Reshaping a nanobody against a bacterial effector binding domain

The nanobody covers a surface of helices, strands and loops, where two phenylalanines lie beside a glutamate, with leucines and a proline-bearing loop nearby. This surface belongs to the target, a bacterial transcription activator effector binding domain-containing protein from the Terrabacteria group. All structures and binding effects described here are computed predictions, not measurements.

Target sequence, possibly one domain of the protein: MVKLHNLRGIEISKFKAISSGEKTFEELFGKGGFSEWVEQHQRFIQNHIYEPVSFLWHEGDKETWGRGKNVLIYAVKDEVTPTDVKPYELIEFPGGLFLVGTGDETEGGDLNQTIDCMMSWIKQSDVFDYGDFPKSGMCNMPNPDGAFDQALGVSQQQVYLPLKYKEK

Starting nanobody: QVQLQESGGGLVQAGGSLRLSCAASGNPFALRVMGWYRQAPGKEREFVAAIINTFLTEYADSVKGRFTISRDNAKNTVYLQMNSLKPEDTAVYYCASLEGDYWGQGTQVTVSS

A model of the two together, with the target as the first chain:
């Protein structure tokens, strides 16, 4: 059973981002894909050493997590224009309230198990519902090398699920 | 600068199982997104499954529910657990690094009826 670490609520401010649109892993990470394009255009990317600036969104609702297409976004500098990012899109990530948590990866846990545990927490809440943005969750991009997480004894991969206050 | 070596292929009866392994070495930035592809005789190579690091996975529709991709970063090894095998799963299976466009030499899987 996945054990959650660092479970907390945060508010994410809006930011400008380049978006892949809905893509498969081949289209995101394969030759000629979105990640290769971003690698060639690093000058546009808003980098933060402390906070991840890229997110992988899951398509669909909670029942389809880990299946189907995903959207990869990267925060970009203010001067970046829609023409600069062709053939991809320039979007405004609206921000909002999120539940954030990390699963215990030392026992072969996976992102779906972490998401399931966090969804259960939301379902039991008297205060919060699953948020409307965009009916899916997200995670920051994983480290390219698991050796760093292994040395720290904790994953830096975080799951972000949208929250909203219950109507009443 | 990346080397990929598959193993675990073989002959198995329909309904059986096999576990493929892919030992990887080299530049860790090229090993973030790993996958399995297959090529049957007379057909083009097709996508089977991919994994980002240890937890985000994607599967071809033809293998969902039967195949499981996994990864052990400490061993730099990617696995493909293939259950409920069918004759149409017969192919050479290739391990690949998606971001680096690196490929292994392949391992034969043959599923008899």
């Amino acid at each position: 059973m996945v054990k959650l670490h660092n479970l907390r609520g945060i508010e994410i401010s809006k930011f400008k981002a380049i978006s892949s649109g809905e893509k498969t892993f081949e289209e995101l990470f394969g030759k000629g894909g979105f990640s290769e394009w971003v690698e060639q255009h690093q000058r546009f990317i808003q980098n933060h050493i402390y906070e991840p600036v890229s997110f992988l969104w899951h398509e669909g609702d909670k029942e389809t997590w880990g299946r189907g297409k995903n959207v990869l976004i990267y925060a970009v500098k203010d001067e970046v224009t829609p023409t600069d990012v062709k053939p991809y899109e320039l979007i405004e990530f609206p921000g909002g309230l999120f539940l954030v948590g990390t699963g215990d990866e030392t026992e072969g846990g996976d992102l779906n198990q972490t998401i399931d545990c966090m969804m259960s927490w939301i379902k039991q809440s008297d205060v919060f519902d699953y948020g409307d943005f965009p009916k899916s969750g997200m995670c920051n991009m994983p480290n390219p090398d698991g050796a760093f997480d292994q040395a720290l004894g904790v994953s830096q991969q975080q799951v972000y699920l949208p929250l909203k206050y219950k109507e009443k | 600068q990346v080397q990929l070596q598959e193993s675990g292929g073989g002959l198995v009866q329909a309904g059986g199982s096999l576990r493929l392994s892919c030992a990887a070495s080299g530049n860790p930035f090229a090993l973030r997104v790993m996958g399995w592809y297959r090529q049957a005789p007379g057909k083009e190579r097709e996508f089977v499954a991919a994994i980002i690091n240890t937890f985000l996975t994607e599967y071809a529709d033809s293998v969902k529910g039967r195949f499981t991709i996994s990864r052990d970063n400490a061993k730099n090894t990617v696995y493909l657990q293939m259950n409920s095998l069918k004759p149409e799963d017969t192919a050479v299976y290739y391990c690949a690094s998606l971001e680096g466009d690196y490929w292994g030499q392949g391992t034969q899987v043959t599923v008899s009826s």

Numbering runs sequentially along each chain and follows no antibody scheme. Target residues are always called "target", and all others are the nanobody's.

The starting design is the first lead. Its Val33 (CDR1), Ala50 and Ile52 (CDR2), and Leu98 and Glu99 (CDR3) gather around target Phe25 and Phe29. Framework Tyr37 and Phe47 meet target Glu26.

Q: Is the combination Phe29Asn, Leu56Tyr, Glu58Arg and Glu99Gln neutral for predicted binding?

A: No, it is predicted to be highly detrimental. In the current lead, Phe29 rests on target Pro144, and Leu56 on target Leu56 and Leu111. Glu58 and Glu99 hydrogen-bond to the backbone of target Phe25 and Phe29, respectively. The variant cannot be placed reliably, so contacts cannot tell us which substitution is responsible.

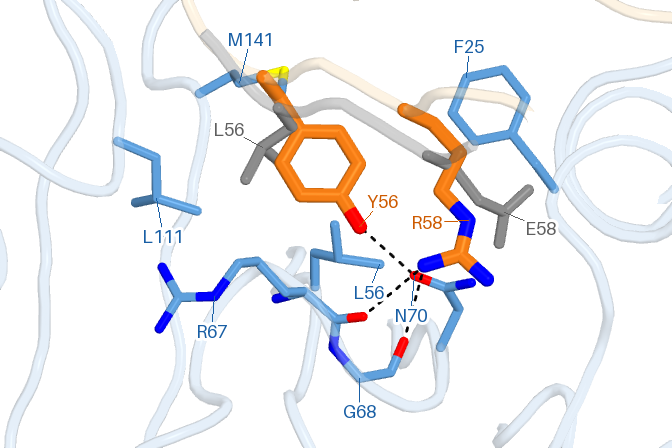
Leu56Tyr and Glu58Arg near target Phe25, Leu56 and Leu111, with old side chains gray, new ones orange and target residues blue. Throughout, dashed lines are the polar contacts of just the one model drawn; the text goes by what most predictions agree on, which may be fewer bonds.

Q: In which direction do Phe55Leu and Leu56Tyr push modelled binding?

A: Nowhere much; the prediction stays put, as does the current lead. In CDR2, the smaller Leu55 keeps target Leu111 but lets go of target Gln157. The larger Tyr56 trades its leucine partners for a patch including target Phe25, Trp65 and Gln157. As the nanobody shifts, Asn53 and Thr54 hydrogen-bond to target Glu105, while Arg32 leaves target Pro144. Gains and losses plausibly cancel.

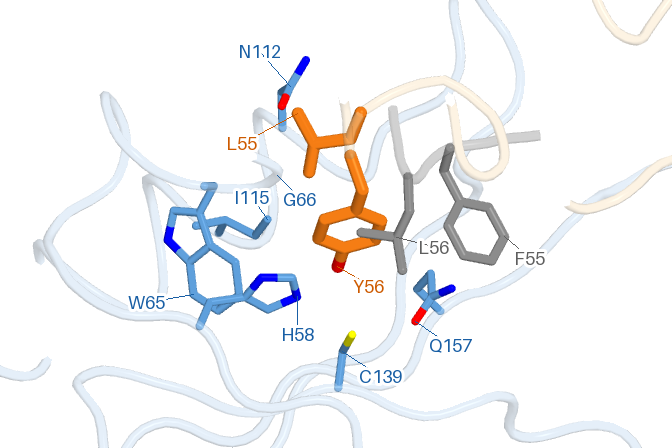
Leu56Tyr and Phe55Leu with target His58, Trp65, Cys139 and Gln157.

Q: Is the Ala30Arg and Glu99Ile variant expected to bind less well than the current lead?

A: No; better binding is predicted, and this design becomes the current lead. Ala30 in CDR1 has no lasting partner, whereas the long, positive Arg30 forms a salt bridge with target Glu39. Ile99 loses the backbone hydrogen bond to target Phe29 but offers that residue a hydrocarbon side chain, which suits an aromatic ring. The pose adjusts, bringing Phe29 and Arg32 onto target Pro142 and pairing Arg32 with target Asp149. Either substitution could supply the gain.

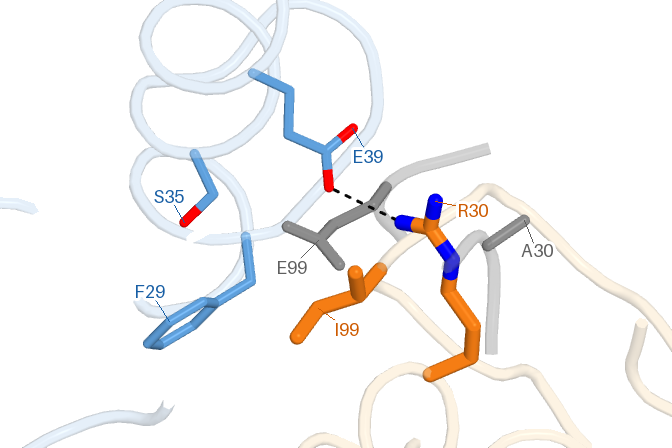
Glu99Ile and Ala30Arg with target Phe29, Ser35 and Glu39.

Q: With Phe55Leu and Glu58Tyr, is predicted binding tightened or loosened?

A: Greatly loosened, by the look of the prediction. Phe55 now nestles against target Trp65, Leu111 and Ile115, while leucine only grazes its neighbours. Tyr58 still leans on target Phe25 but lacks the glutamate's hydrogen bond to that backbone. The nanobody moves, and CDR1 loses target Pro142 and Asp149. Leu55 is tolerated earlier alongside Tyr56, so its effect may depend on context, or Tyr58 may carry the cost.

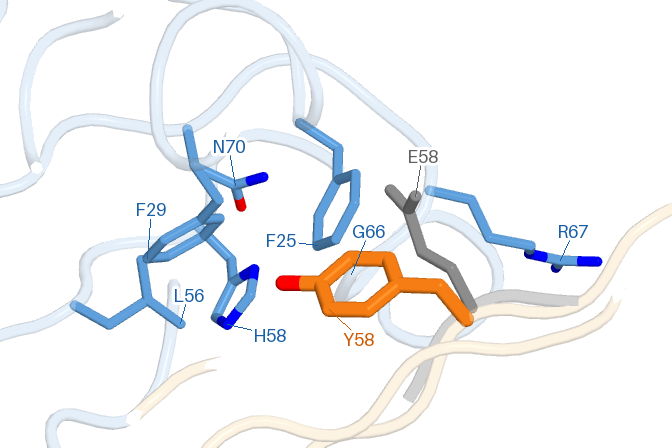
Glu58Tyr with target Phe25, Phe29 and Gly66, the old binder laid onto the new pose.

Q: Are Ile51Leu and Glu58Ser together neutral as far as computed binding goes?

A: No, the computed effect is strongly detrimental. Ile51 only brushes target Phe25, whereas Glu58 lies against target Thr24 and Phe25 and bonds to the latter's backbone. Serine may be too short for that job, though there is no dependable pose to check.

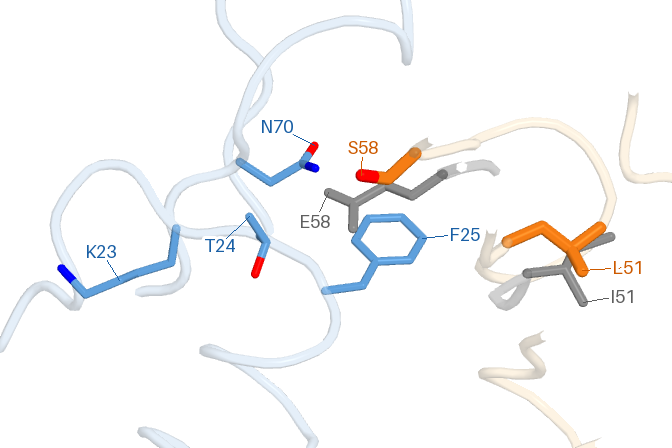
Glu58Ser and Ile51Leu with target Lys23, Thr24 and Phe25.

Q: In which direction do Arg32Pro and Ile52Pro push predicted binding?

A: Steeply downward, in the prediction. Arg32 forms salt bridges with target Glu105 and Asp149 and a hydrogen bond with target Ser155; proline holds on to nothing. Pro52 still meets target Phe25 and Phe29, but the nanobody shifts and Tyr37 loses target Glu26. Lost charge pairing and proline's backbone constraints may both contribute.

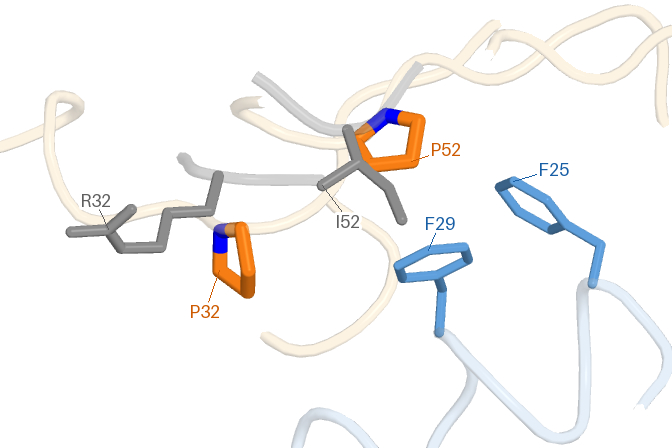
Arg32Pro and Ile52Pro with target Phe25 and Phe29, the old binder laid onto the new pose.

Q: Is weaker binding expected with Phe55Lys, Glu58Ala, Leu98His and Ile99Trp?

A: Yes, much weaker binding is predicted. Lys55 exchanges a hydrophobic patch for a salt bridge with target Glu105, and Ala58 cannot make the glutamate's hydrogen bond. Leu98 covers target Phe25, Glu26 and Phe29, but in the altered pose His98 merely skims target Glu39. Trp99 spreads over target Phe29, Gly30 and Lys31 and gains a hydrogen bond to the target backbone. The new contacts apparently cannot repay the lost ones.

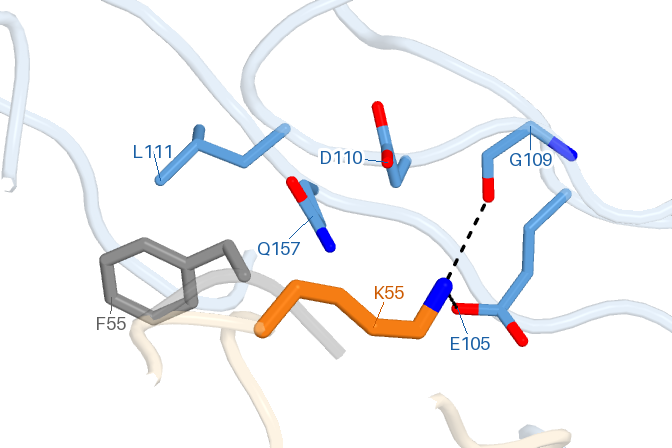
Phe55Lys with target Glu105, Leu111 and Gln157, the old binder laid onto the new pose.

Q: With Glu58Asp and Leu98Lys, is modelled binding tightened or loosened?

A: Modelled binding is loosened a great deal. No trustworthy pose emerges, so we can reason only from the old contacts. Aspartate keeps the charge but has less reach toward the backbone of target Phe25, and lysine brings a charge where Leu98 lies against aromatic rings.

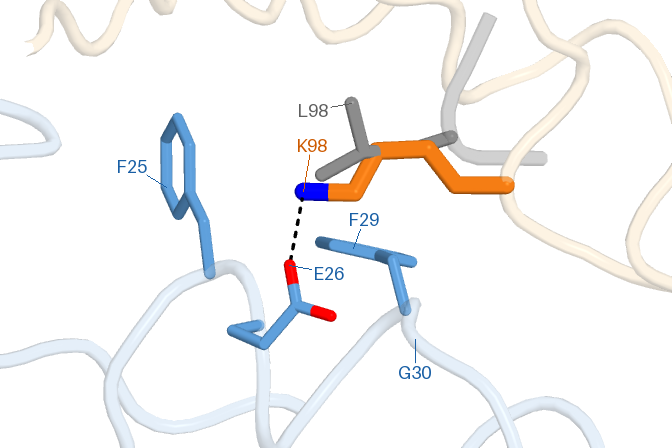
Leu98Lys with target Phe25, Glu26, Phe29 and Gly30.

Q: Is the set Ile51Gln, Leu98Arg, Ile99Val and Asp101Lys neutral for predicted binding?

A: No, it is predicted to be very detrimental. Leu98 and Ile99 both cover target Phe29, and Asp101 lies against target Lys31. The substitutions make the first charged, shorten the second and could set lysine against lysine. These are only possible causes, since the variant's placement is uncertain.

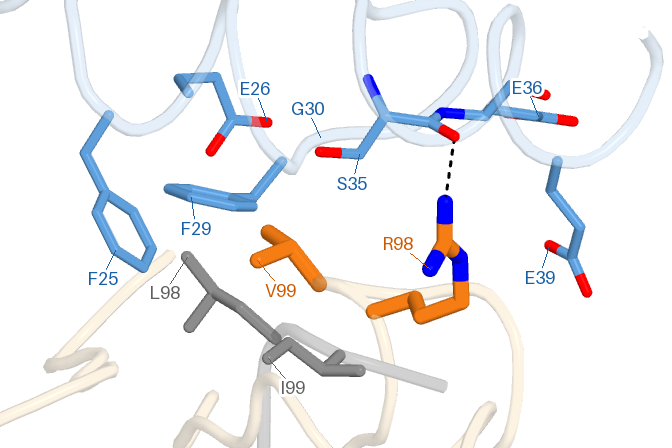
Leu98Arg and Ile99Val with target Phe25, Glu26 and Phe29.

Q: In which direction do Phe29Tyr, Ile52Leu, Asn53Gly and Phe55Trp push computed binding?

A: Computed binding goes upward, and all four enter the current lead. Trp55 keeps target Trp65, Leu111 and Ile115, adds target Cys139 and hydrogen-bonds to target Glu105. A broad ring with an NH group seems suited to a greasy patch with an acidic rim. Leu52 retains both target phenylalanines and reaches target Met141.

Gly53 gives up the asparagine's hydrogen bond to target Glu105, but Thr54 now bonds there, and Pro28 meets target Gln150. Tyr29 keeps only target Pro144, and Arg32 loses target Asp149. The benefit belongs to the group, as no substitution is tested alone.

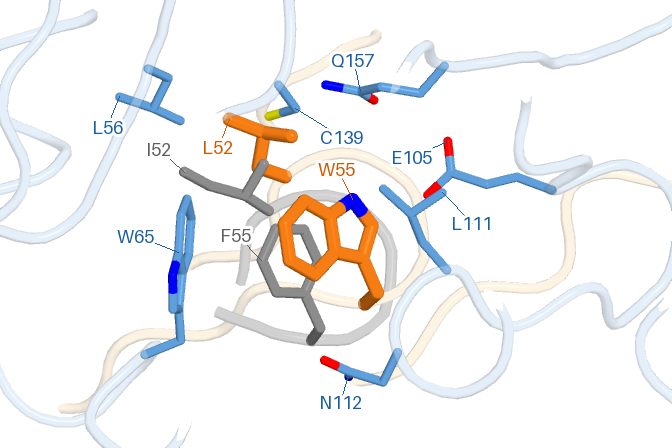
Phe55Trp and Ile52Leu with target Trp65, Glu105, Leu111 and Cys139.

Q: Is the Arg32Ser and Leu98Ile variant predicted to bind less well than the current lead?

A: Yes, weaker binding is expected. Arg32 pairs with target Glu105, rests on target Pro142 and hydrogen-bonds to target Gln157; the short serine sustains none of this. Ile98 keeps target Phe29 but loses target Phe25, suggesting that shape matters here as well as hydrophobicity.

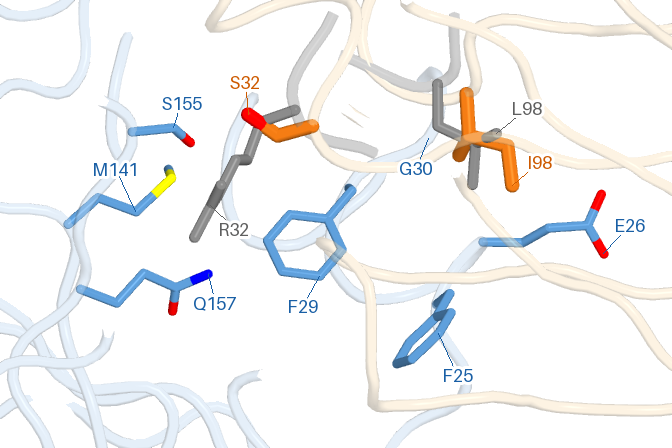
Leu98Ile and Arg32Ser with target Phe25, Phe29 and Gln157.

Q: With Val33Thr and Ile99Thr, is predicted binding tightened or loosened?

A: Sharply loosened, according to the prediction. Both substitutions put a hydroxyl where hydrocarbon meets target Phe29. Thr33 stays in contact, but Thr99 hardly reaches it, and Leu52 loses it too. Arg32 also drops its bond to target Gln157, and Asp72 approaches the like-charged target Glu107. The likely lesson is that target Phe29 prefers nonpolar surroundings.

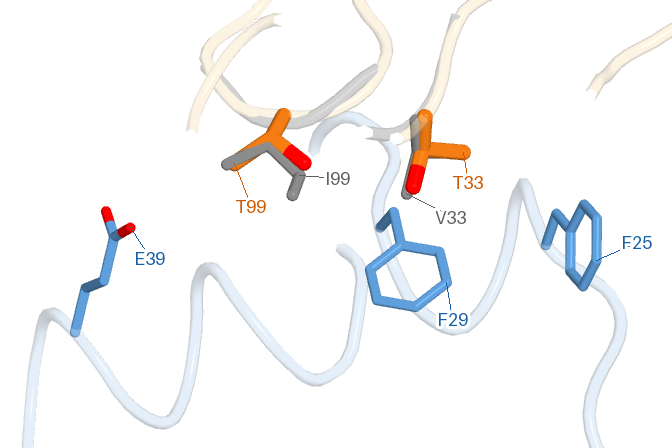
Val33Thr and Ile99Thr with target Phe25, Phe29 and Glu39.

Q: Are Leu56Glu and Asp101Gln neutral as far as modelled binding goes?

A: No, the pair is modelled as detrimental. Glu56 keeps the leucine's partners, target Phe25 and Trp65, and adds hydrogen bonds to target His58 and Asn70. Gln101 stays on target Lys31, though without a complementary charge. Meanwhile Thr54 loses its bonds to target Glu105, and Trp55 leaves target Ile115. Those losses, plus the cost of stripping water from a carboxylate, may outweigh the new bonds.

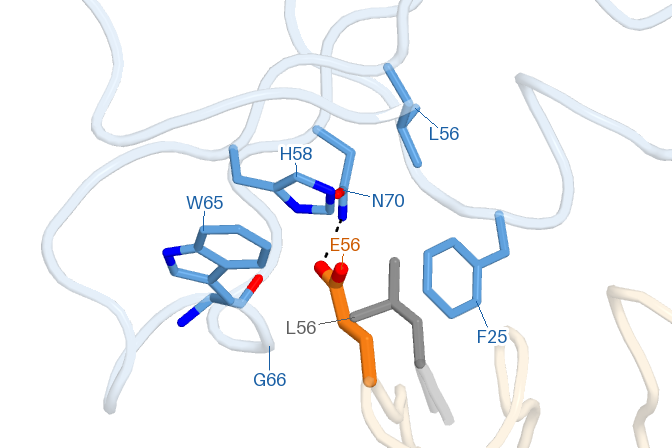
Leu56Glu with target Phe25, His58, Trp65 and Asn70.

Q: In which direction do Tyr29Arg, Arg32Lys, Gly53Asn and Trp55Phe push predicted binding?

A: Predicted binding moves downward. Position 29 slides from target Pro144 to target Asp145 and Gly146. Lys32 pairs with target Asp149 in place of target Glu105, and Asn53 makes only glancing contact. Phe55 preserves the tryptophan's packing but cannot hydrogen-bond to target Glu105, which also loses its bond to the Thr54 backbone. A poorer hold on that glutamate is a plausible common cause.

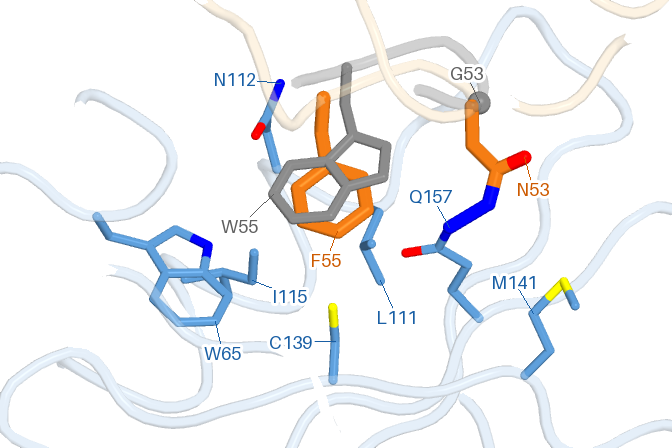
Trp55Phe and Gly53Asn with target Trp65, Leu111, Ile115 and Met141.

Q: Is weaker binding expected with Leu52Ala, Glu58Asp, Leu98Ile and Asp101Gly?

A: Yes, far weaker binding is predicted. Ala52 falls short of target Phe29 and Met141, Ile98 again misses target Phe25, and Gly101 releases target Lys31. Asp58 does keep the hydrogen bond to the backbone of target Phe25, though it loses target Thr24. Thinner packing across the site probably explains the decline.

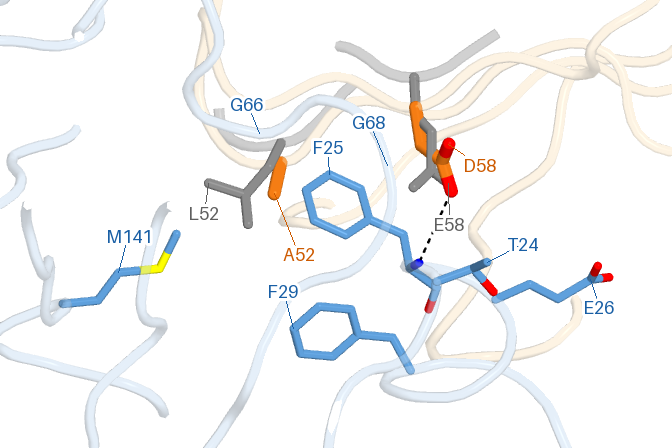
Glu58Asp and Leu52Ala with target Thr24, Phe25, Phe29 and Met141.

The best design overall carries Phe29Tyr, Ala30Arg, Ile52Leu, Asn53Gly, Phe55Trp and Glu99Ile. It is predicted to bind far better than the start, and its interface is modelled with confidence.

Final nanobody: QVQLQESGGGLVQAGGSLRLSCAASGNPYRLRVMGWYRQAPGKEREFVAAILGTWLTEYADSVKGRFTISRDNAKNTVYLQMNSLKPEDTAVYYCASLIGDYWGQGTQVTVSS

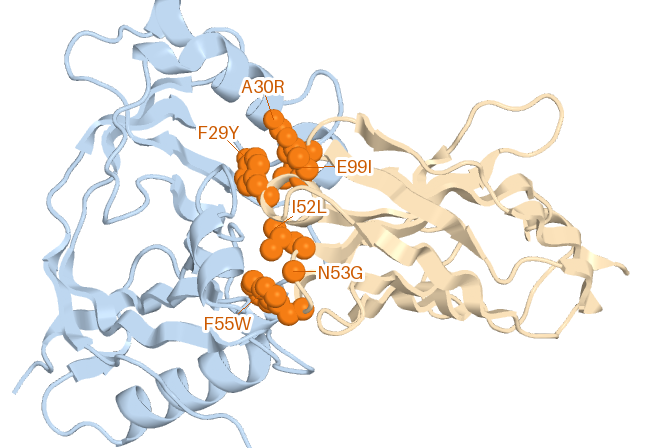
The whole final complex, target pale blue and binder pale orange, with side chains that differ from the start as orange spheres.

The predictions favor a nonpolar cover over target Phe25 and Phe29, built from Val33, Ala50, Leu52, Leu56, Leu98 and Ile99. At position 55 they favor a large aromatic against target Trp65, Leu111 and Ile115, with tryptophan also bonding to target Glu105. Around this core they favor partners for the target's acids: Arg30 for target Glu39, Arg32 and Thr54 for target Glu105, and the unvaried Tyr37 for target Glu26.

They also favor keeping Glu58 at the backbone of target Phe25 and Asp101 beside target Lys31. Every design that replaces Arg32, Glu58, Leu98 or Asp101 fares worse, although always with other substitutions present. On this computed evidence, avoid shortening Arg32 or Glu58, shrinking the hydrophobic core, or putting polar or charged side chains into it, even when they bring new hydrogen bonds.